# Designing an antibody Fv against a bacterial transcriptional regulator

The target is the C-terminal region of a bacterial transcriptional regulatory protein: MNYSVDYQPEPEISINDLIICPCYRSVYLSDQHVSLTTKEFDLLYFLARHPGWALTKEQIYEAVWGEDSFGSCHTVENTIYRLRKKIEKNASSPEFIHTLIGYGYKFVAA

The starting Fv, with each chain numbered sequentially: VH: QVQLQQSGTELKKPGASVKISCKATGYNFTKEDIEWIKQRPGHGLEWIGEILPLLGLANYNENFKGKATFTANTSSNTVYMQLSSLTSEDSAVYYCARLFRYYNEGYWGQGTLVTVSA VL: DIVMTQSQKFMSTSVGDRVSVTCKASQNIGKALAWYQEKPGQSPKTLIYSASNRASGVPDRFTGSASGTDFTLTITNVQSEDLAEYFCQQSRNLTYTFGGGTKLEIK

Backbone model:
């Protein structure tokens, strides 16, 4: 066989104190490891790759859970709730994951 | 490796429209944003907007709403930008790009020259 | 919109020199700034992201830094192939905006 495959690991995303390591599926906040479930990580990584997008709960569900799942917008809400408690200094006034009342969520890269 | 290949030069008359293609290879096309950027001589670079192919959603610079429309064809791994009601102000090189804001490598297409003249 | 200002439109230097291209944001953008290089006849290339991180394949003579709303691209040991136009871009807020560019000429 005379072919080669060059795969490079996906680089970290670094936003202020938050570091997202997709290669190891790990997250750090202020240099402290943050333990996320599989879907918490998938949701965070999806949002962080699309900063500034105003996404509905249905769109987020489709992107993270896919069309093959029979979940609900409550699944997104519950996962965002748990994620905020882990990565936001004040979950009621979040730095990263902002609620758009009546619509969905937006990730802010500041 | 990420590569973005754009369609060729376009010569158009005022009032016409044009559709520029951008074919992506070497990445998970559906989960990343593709940016569109306008470059006129002496005017620098303008961000037109971005498309998320997974959801078929787009964000537009307010100055380009009504001028530019983005679409995607996931089966051909291609995104498109259509410019409507062309004027001489639309004469420019247009780039598609996968911009790296705080992760990943940045990739730009080769550019598509659009010339609008009577 | 956030205005990105590159006050020097043209700069001239010699091989081996050190040059600094500057960019000022009209408001706080944190580290959400990128630098692009556009060589004659070529499409733009990402040099720096997140204000100071080099993109893959970019030589270490290219360095990005920030102080408040002032951002700097520093090129040490300038090479003849660094002849290009350099642009900054903010990604803090939609709409994303670019600086006006700085053309670097090499003697």
């Amino acid at each position: 066989m005379n072919y080669s495959v060059d795969y490079q690991p996906e680089p970290e995303i670094s936003i202020n104190d938050l570091i997202i390591c997709p290669c190891y599926r790990s997250v750090y906040l202020s240099d402290q490891h943050v333990s996320l479930t599989t879907k918490e990580f998938d949701l965070l990584y999806f949002l962080a790759r699309h900063p500034g997008w105003a996404l509905t709960k249905e769109q987020i569900y489709e992107a993270v859970w896919g069309e093959d799942s029979f979940g609900s917008c409550h699944t997104v809400e519950n996962t965002i709730y748990r994620l905020r408690k882990k990565i936001e200094k004040n979950a009621s006034s979040p730095e990263f994951i902002h609620t758009l009342i009546g619509y969905g969520y937006k990730f802010v890269a500041a | 490796q990420v590569q973005l290949q754009q369609s060729g030069t376009e010569l158009k008359k005022p009032g016409a429209s044009v559709k520029i293609s951008c074919k992506a290879t070497g990445y998970n096309f559906t989960k990343e944003d593709i940016e569109w950027i306008k470059q006129r001589p002496g005017h620098g670079l303008e961000w037109i907007g971005e498309i998320l192919p997974l959801l078929g959603l787009a964000n537009y610079n307010e100055n380009f709403k009504g001028k530019a429309t983005f679409t995607a064809n996931t089966s051909s791994n291609t995104v498109y930008m259509q410019l409507s009601s062309l004027t001489s102000e639309d004469s420019a090189v247009y780039y598609c790009a996968r911009l790296f804001r705080y992760y990943n490598e940045g990739y730009w297409g080769q550019g598509t020259l659009v010339t609008v003249s009577a | 919109d956030i205005v990105m200002t590159q006050s020097q439109k043209f700069m001239s230097t010699s091989v081996g020199d050190r040059v600094s291209v500057t960019c000022k944001a009209s408001q706080n953008i944190g580290k959400a700034l990128a630098w692009y290089q556009e060589k004659p006849g070529q499409s733009p290339k990402t040099l720096i992201y997140s204000a100071s991180n080099r993109a893959s394949g970019v030589p270490d003579r290219f360095t990005g830094s920030a102080s408040g709303t002032d951002f700097t691209l520093t090129i040490t040991n300038v090479q003849s192939e660094d002849l290009a136009e350099y642009f900054c871009q903010q990604s803090r807020n939609l709409t994303y905006t670019f600086g006006g560019g700085t053309k670097l000429e090499i003697k």

All structures and binding effects here are model predictions, so experiments could tell a different story.

## Heavy-chain positions 57 and 103

What does heavy-chain L57F do in CDR-H2? It is predicted to destabilize the complex severely relative to the parent, the best design so far and here the starting Fv. Leucine rests against target W53 and Q59, whereas the phenylalanine variant has no reliable bound pose. A larger, rigid ring may fit poorly beside the tryptophan.

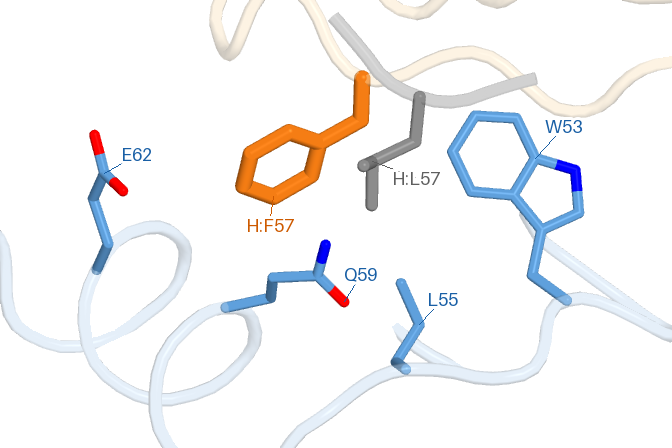
Heavy-chain L57F, with the old side chain in gray, the new one in orange, and target W53, L55, Q59 and E62 in blue. Dashes in these pictures mark polar contacts in a single prediction; the text goes by what most predictions agree on, which may be fewer bonds.

How does heavy-chain L57E+Y103F fare? It underperforms badly in silico. In the parent, L57 meets target W53 and Q59, and Y103 of CDR-H3 meets target I13, but the variant cannot be placed with confidence. Burying a glutamate against tryptophan could be costly, although this pair alone cannot assign blame.

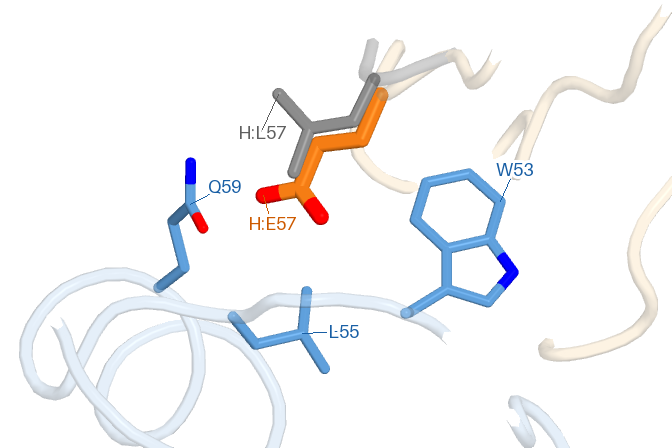
Heavy-chain L57E, overlaid on the parent's pose, with target W53, L55 and Q59.

And heavy-chain Y103F by itself? Predicted binding is essentially unchanged, and the parent stays. Phenylalanine keeps the contact with target I13 and adds one with R49, so the hydroxyl seems dispensable in this setting. That points to L57E as the likely problem in the previous variant.

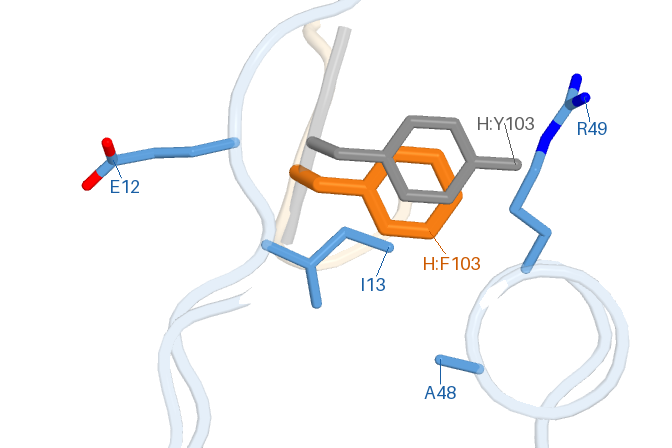
Heavy-chain Y103F among target E12, I13, A48 and R49.

## CDR-H1, CDR-H3 and the light-chain edge

What follows from heavy-chain D33A + light-chain S50R? The pair is predicted to diminish binding. D33 in CDR-H1 hydrogen-bonds to target H50 and W53, while alanine only grazes H50. The new CDR-L2 arginine lies against target S14, which serine hardly reached, and heavy-chain Y102 loses target I15. The missing hydrogen bonds plausibly outweigh the added contact, though neither mutation is tested alone.

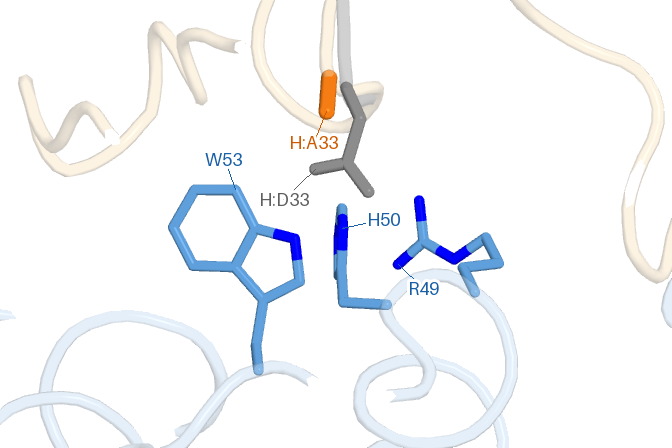
Heavy-chain D33A beside target R49, H50 and W53.

What is the effect of heavy-chain Y102H in CDR-H3? This variant underperforms in silico. Tyrosine covers a nonpolar patch of target I13, I15, P51 and A109, of which the smaller histidine retains I15 and A109. Heavy-chain Y103 and light-chain R92 gain hydrogen bonds to the target backbone, but heavy-chain D33 loses its bond to target H50, and heavy-chain N59 leaves target W53. In this parent, the trade appears unfavorable.

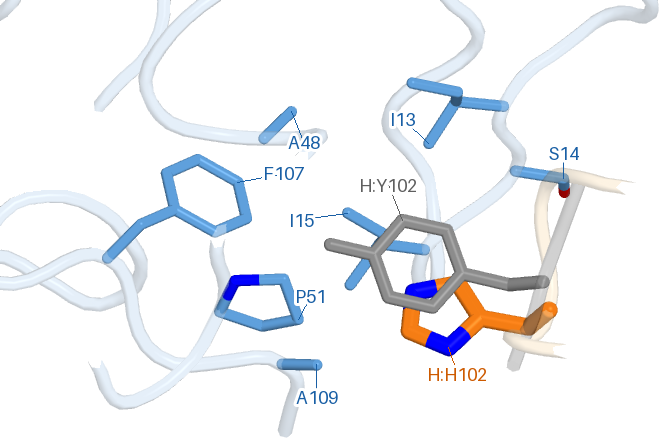
Heavy-chain Y102H with target I13, S14, I15, A48, P51, F107 and A109.

Does heavy-chain E32Y in CDR-H1 make a difference? It is predicted to boost binding, and the variant becomes the parent. Glutamate's salt bridge to target R49 gives way to a tyrosine that only brushes target E10, P11, Y45 and H50. Neighboring heavy-chain K31 loses a backbone hydrogen bond to target H50 but gains a salt bridge to E10. Removing a negative charge may make it easier for E10 to approach that lysine.

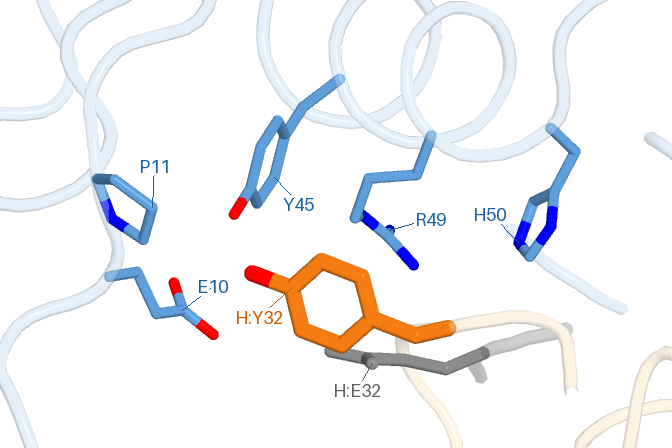
Heavy-chain E32Y near target E10, P11, Y45, R49 and H50.

What about heavy-chain Y27R in the same loop? It is predicted to destabilize the complex. Tyrosine skims target Y7, whereas arginine lies against target E10 and hydrogen-bonds to the P9 backbone. Heavy-chain Y32 also bonds to E10, and heavy-chain K31 regains its bond to target H50 while losing the E10 salt bridge. The new contacts may be displacing a more valuable one.

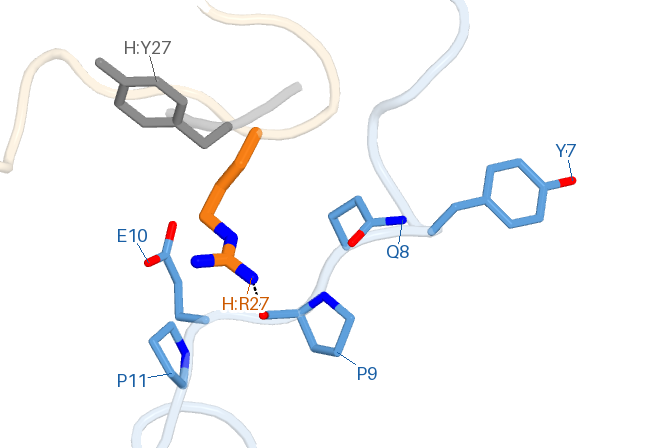
Heavy-chain Y27R alongside target Y7, Q8, P9, E10 and P11.

How does CDR-H3 respond to heavy-chain R101M+Y102M? The variant underperforms the parent in silico. R101 touches target P51 and bonds to its backbone, but methionine finds no lasting partner. Y102 covers target I13, I15, A48, P51 and A109, while its replacement merely grazes S14. Heavy-chain Y103 takes over the hydrogen bond from Y102 to the target A48 backbone. Lost ring packing is a plausible cause, although the mutations are not separated.

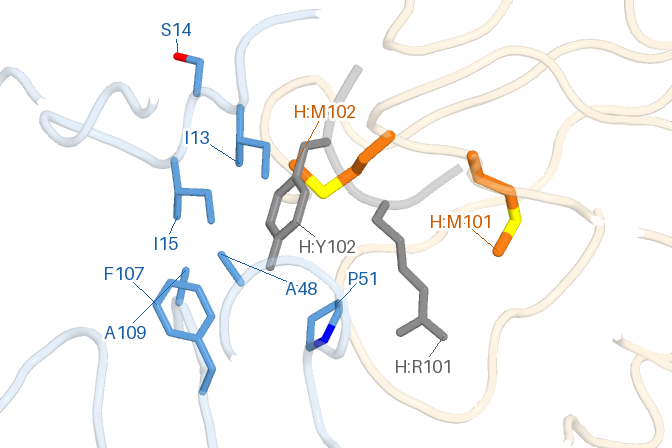
Heavy-chain R101M+Y102M with target I13, S14, I15, A48, P51, F107 and A109.

## The loops around target H50 and W53

What comes of heavy-chain L52G + light-chain L94M? Together they are predicted to diminish binding sharply. In the parent, L52 of CDR-H2 sits against target H50 and W53, and L94 of CDR-L3 just reaches target G52. No dependable pose emerges for the variant. Glycine removes a nonpolar side chain and can loosen a loop, making it a reasonable suspect, but the methionine may contribute.

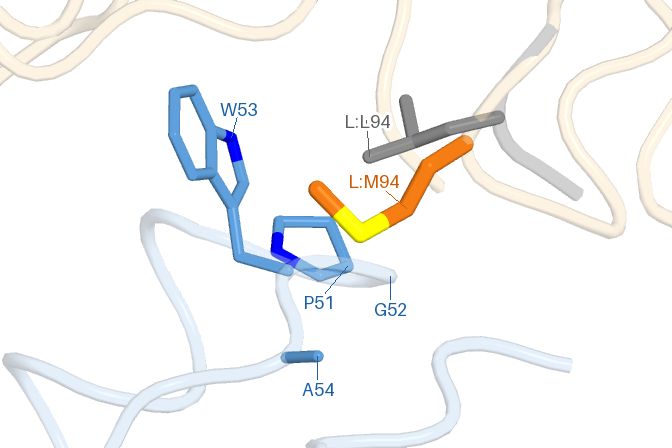
Light-chain L94M, overlaid on the parent's pose, with target P51, G52, W53 and A54.

What happens with heavy-chain L55K in CDR-H2? It is predicted to destabilize the complex greatly. Leucine lies along a target helix at Q59, E62 and A63. Lysine could in principle pair with E62, yet the variant has no trustworthy pose. This surface seems to suit a branched, nonpolar side chain better than a long, charged one.

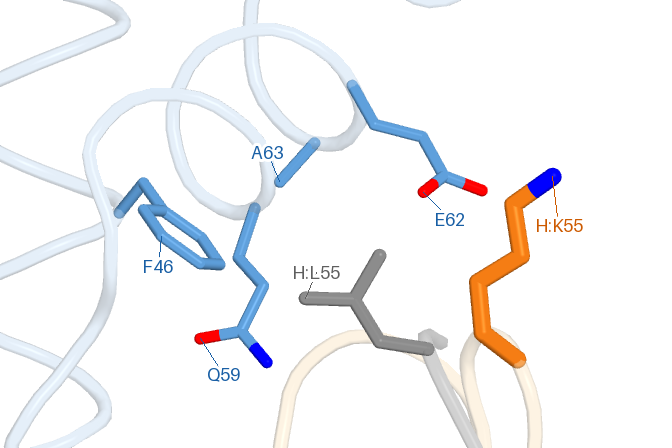
Heavy-chain L55K, overlaid on the parent's pose, with target F46, Q59, E62 and A63.

Does heavy-chain R101Q + light-chain I29V shift the balance? The variant ties with the parent in silico and is not carried forward. Glutamine gives up arginine's packing and backbone hydrogen bond at target P51, and CDR-L1 position 29 has no stable target contact either way. R101 therefore looks dispensable, which suggests that Y102M drove the earlier loss with methionines.

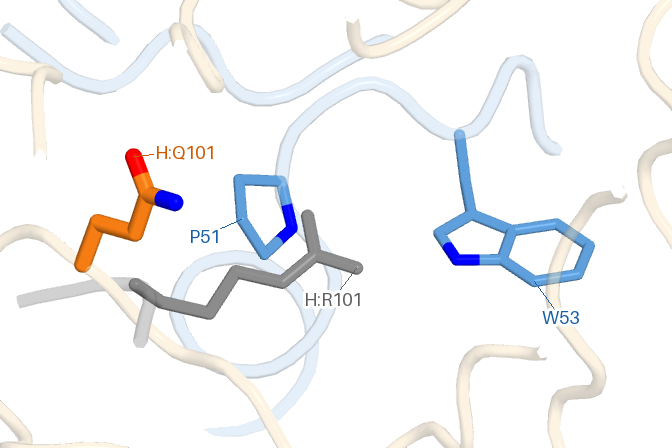
Heavy-chain R101Q near target P51 and W53.

Where does heavy-chain G26N+Y32K lead? It underperforms by a wide margin in silico. The parent's CDR-H1 contacts here are faint, G26 with target D6, Y7 and Q8, and Y32 with target E10, P11, Y45 and H50. The variant's placement is too uncertain to interpret, so contacts do not explain the size of the drop. Glycine may permit a needed backbone shape, or lysine may be repelled by target R49.

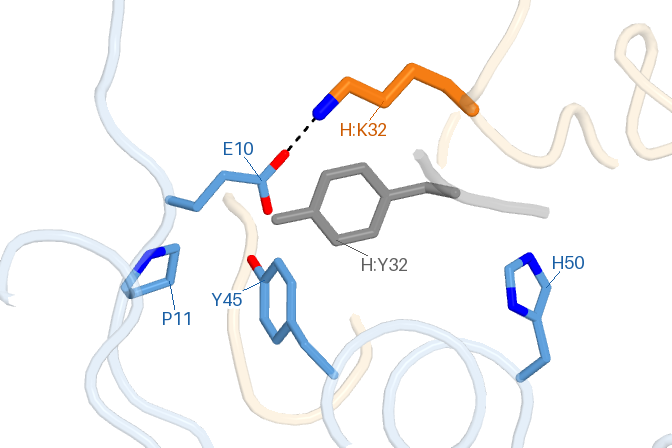
Heavy-chain Y32K with target E10, P11, Y45 and H50.

What does heavy-chain L52M+R101Y bring? It is predicted to stabilize the complex, and both mutations pass into the parent. Methionine keeps leucine's contacts with target H50 and W53 and extends to target F46 and L55. Tyrosine gives up arginine's hold on target P51 and only skims R49. Heavy-chain L54 also gains target F46, and light-chain Y96 bonds to the P51 backbone. Flexible methionine may fill this hydrophobic patch more fully, though its share of the gain is not isolated.

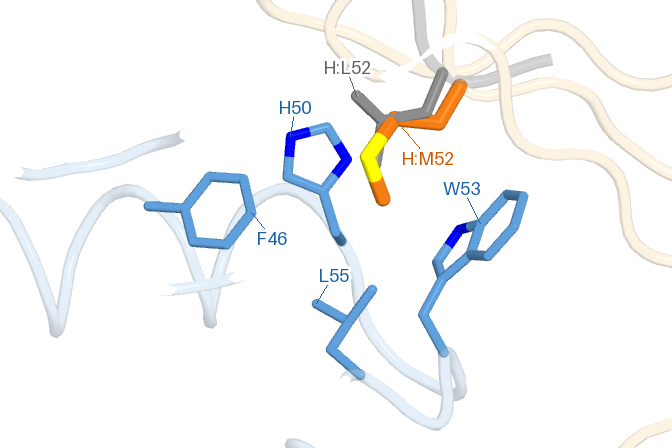
Heavy-chain L52M against target F46, H50, W53 and L55.

How does heavy-chain Y32T+D33E compare? It is predicted to diminish binding substantially. Y32 now rests on target R49, while threonine scarcely reaches H50. Glutamate preserves aspartate's hydrogen bonds to target H50 and W53, but heavy-chain M52 loses target F46 and L55, and light-chain Y96 loses its backbone bond. The longer acid, the smaller neighbor or both may shift the loops enough to spoil nearby packing.

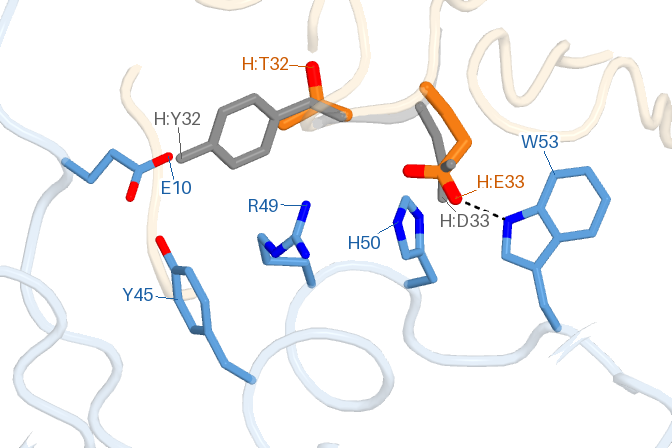
Heavy-chain Y32T+D33E with target E10, Y45, R49, H50 and W53.

What results from heavy-chain I51D + light-chain L94D? The pair is predicted to destabilize the complex markedly. Position 51 in CDR-H2 grazes target W53 before and after, and position 94 loses its faint touch on target G52. Heavy-chain M52 again parts from target F46 and L55. The harm may be indirect, with a charge in place of isoleucine disturbing the loop that presents the methionine.

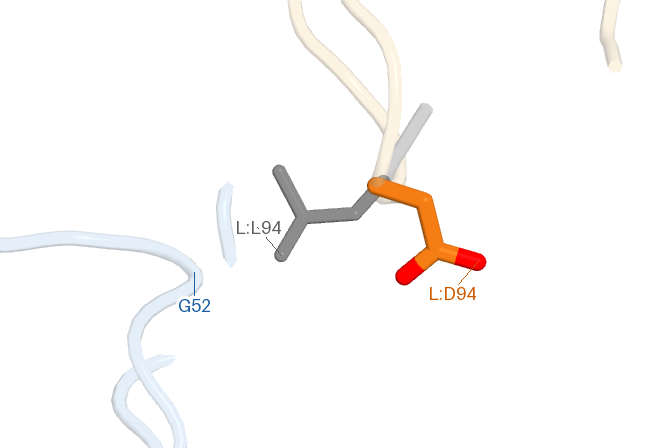
Light-chain L94D beside target G52.

## The rim along the target's N-terminal segment

What does heavy-chain N28T+Y102H do? It outperforms in silico and becomes the parent. In CDR-H1, threonine lightly touches target Y7 and E10 where asparagine had no steady partner, and heavy-chain G26 gains a backbone-to-backbone hydrogen bond with target Q8. Histidine keeps target P51 and A109 but releases I13 and I15, while heavy-chain Y103 picks up I15 and bonds to the target A48 backbone. Some contacts go, including heavy-chain Y32 with target R49.

Since Y102H alone underperforms in the starting design, the gain may come from N28T, from the changed background, or from their combination with histidine.

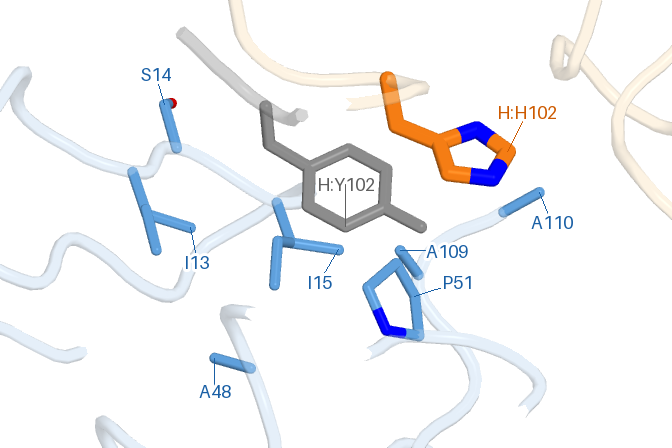
Heavy-chain Y102H with target I13, S14, I15, A48, P51, A109 and A110.

## The whole interface

The best design overall carries heavy-chain N28T+E32Y+L52M+R101Y+Y102H with an unchanged light chain, and it far outperforms the start in silico.

Its sequence is: VH: QVQLQQSGTELKKPGASVKISCKATGYTFTKYDIEWIKQRPGHGLEWIGEIMPLLGLANYNENFKGKATFTANTSSNTVYMQLSSLTSEDSAVYYCARLFYHYNEGYWGQGTLVTVSA VL: DIVMTQSQKFMSTSVGDRVSVTCKASQNIGKALAWYQEKPGQSPKTLIYSASNRASGVPDRFTGSASGTDFTLTITNVQSEDLAEYFCQQSRNLTYTFGGGTKLEIK

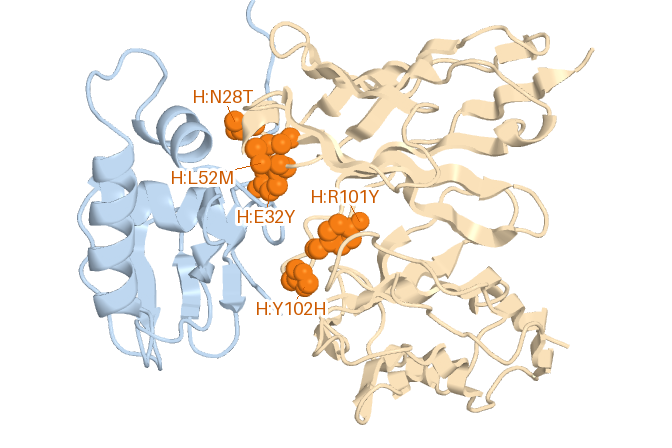
The final complex, with the target in pale blue, the binder in pale orange, and side chains that differ from the start as orange spheres.

The predictions favor an interface led by the heavy chain and centered on target H50 and W53. Heavy-chain D33 supplies a short hydrogen-bonding acid, while M52 provides flexible nonpolar reach toward target F46 and L55. Heavy-chain leucines 54, 55 and 57 cover the adjoining surface, from target F46 and W53 to the helix bearing Q59, E62 and A63.

Over target I13, I15, P51 and A109, the predictions favor rings at heavy-chain 102 and 103, with the value of histidine at 102 depending on the rest of the design. At the rim, they favor heavy-chain K31 paired with target E10, and tyrosine at heavy-chain 32. Heavy-chain 101 appears tolerant.

They argue against phenylalanine at heavy-chain 57, charges in place of heavy-chain L55 or L57, and arginine at heavy-chain 27. More tentatively, because the evidence comes from paired mutations, they discourage resizing heavy-chain D33, stripping the side chain from heavy-chain 52, combining heavy-chain G26N with Y32K, and placing aspartate at heavy-chain 51 or light-chain 94.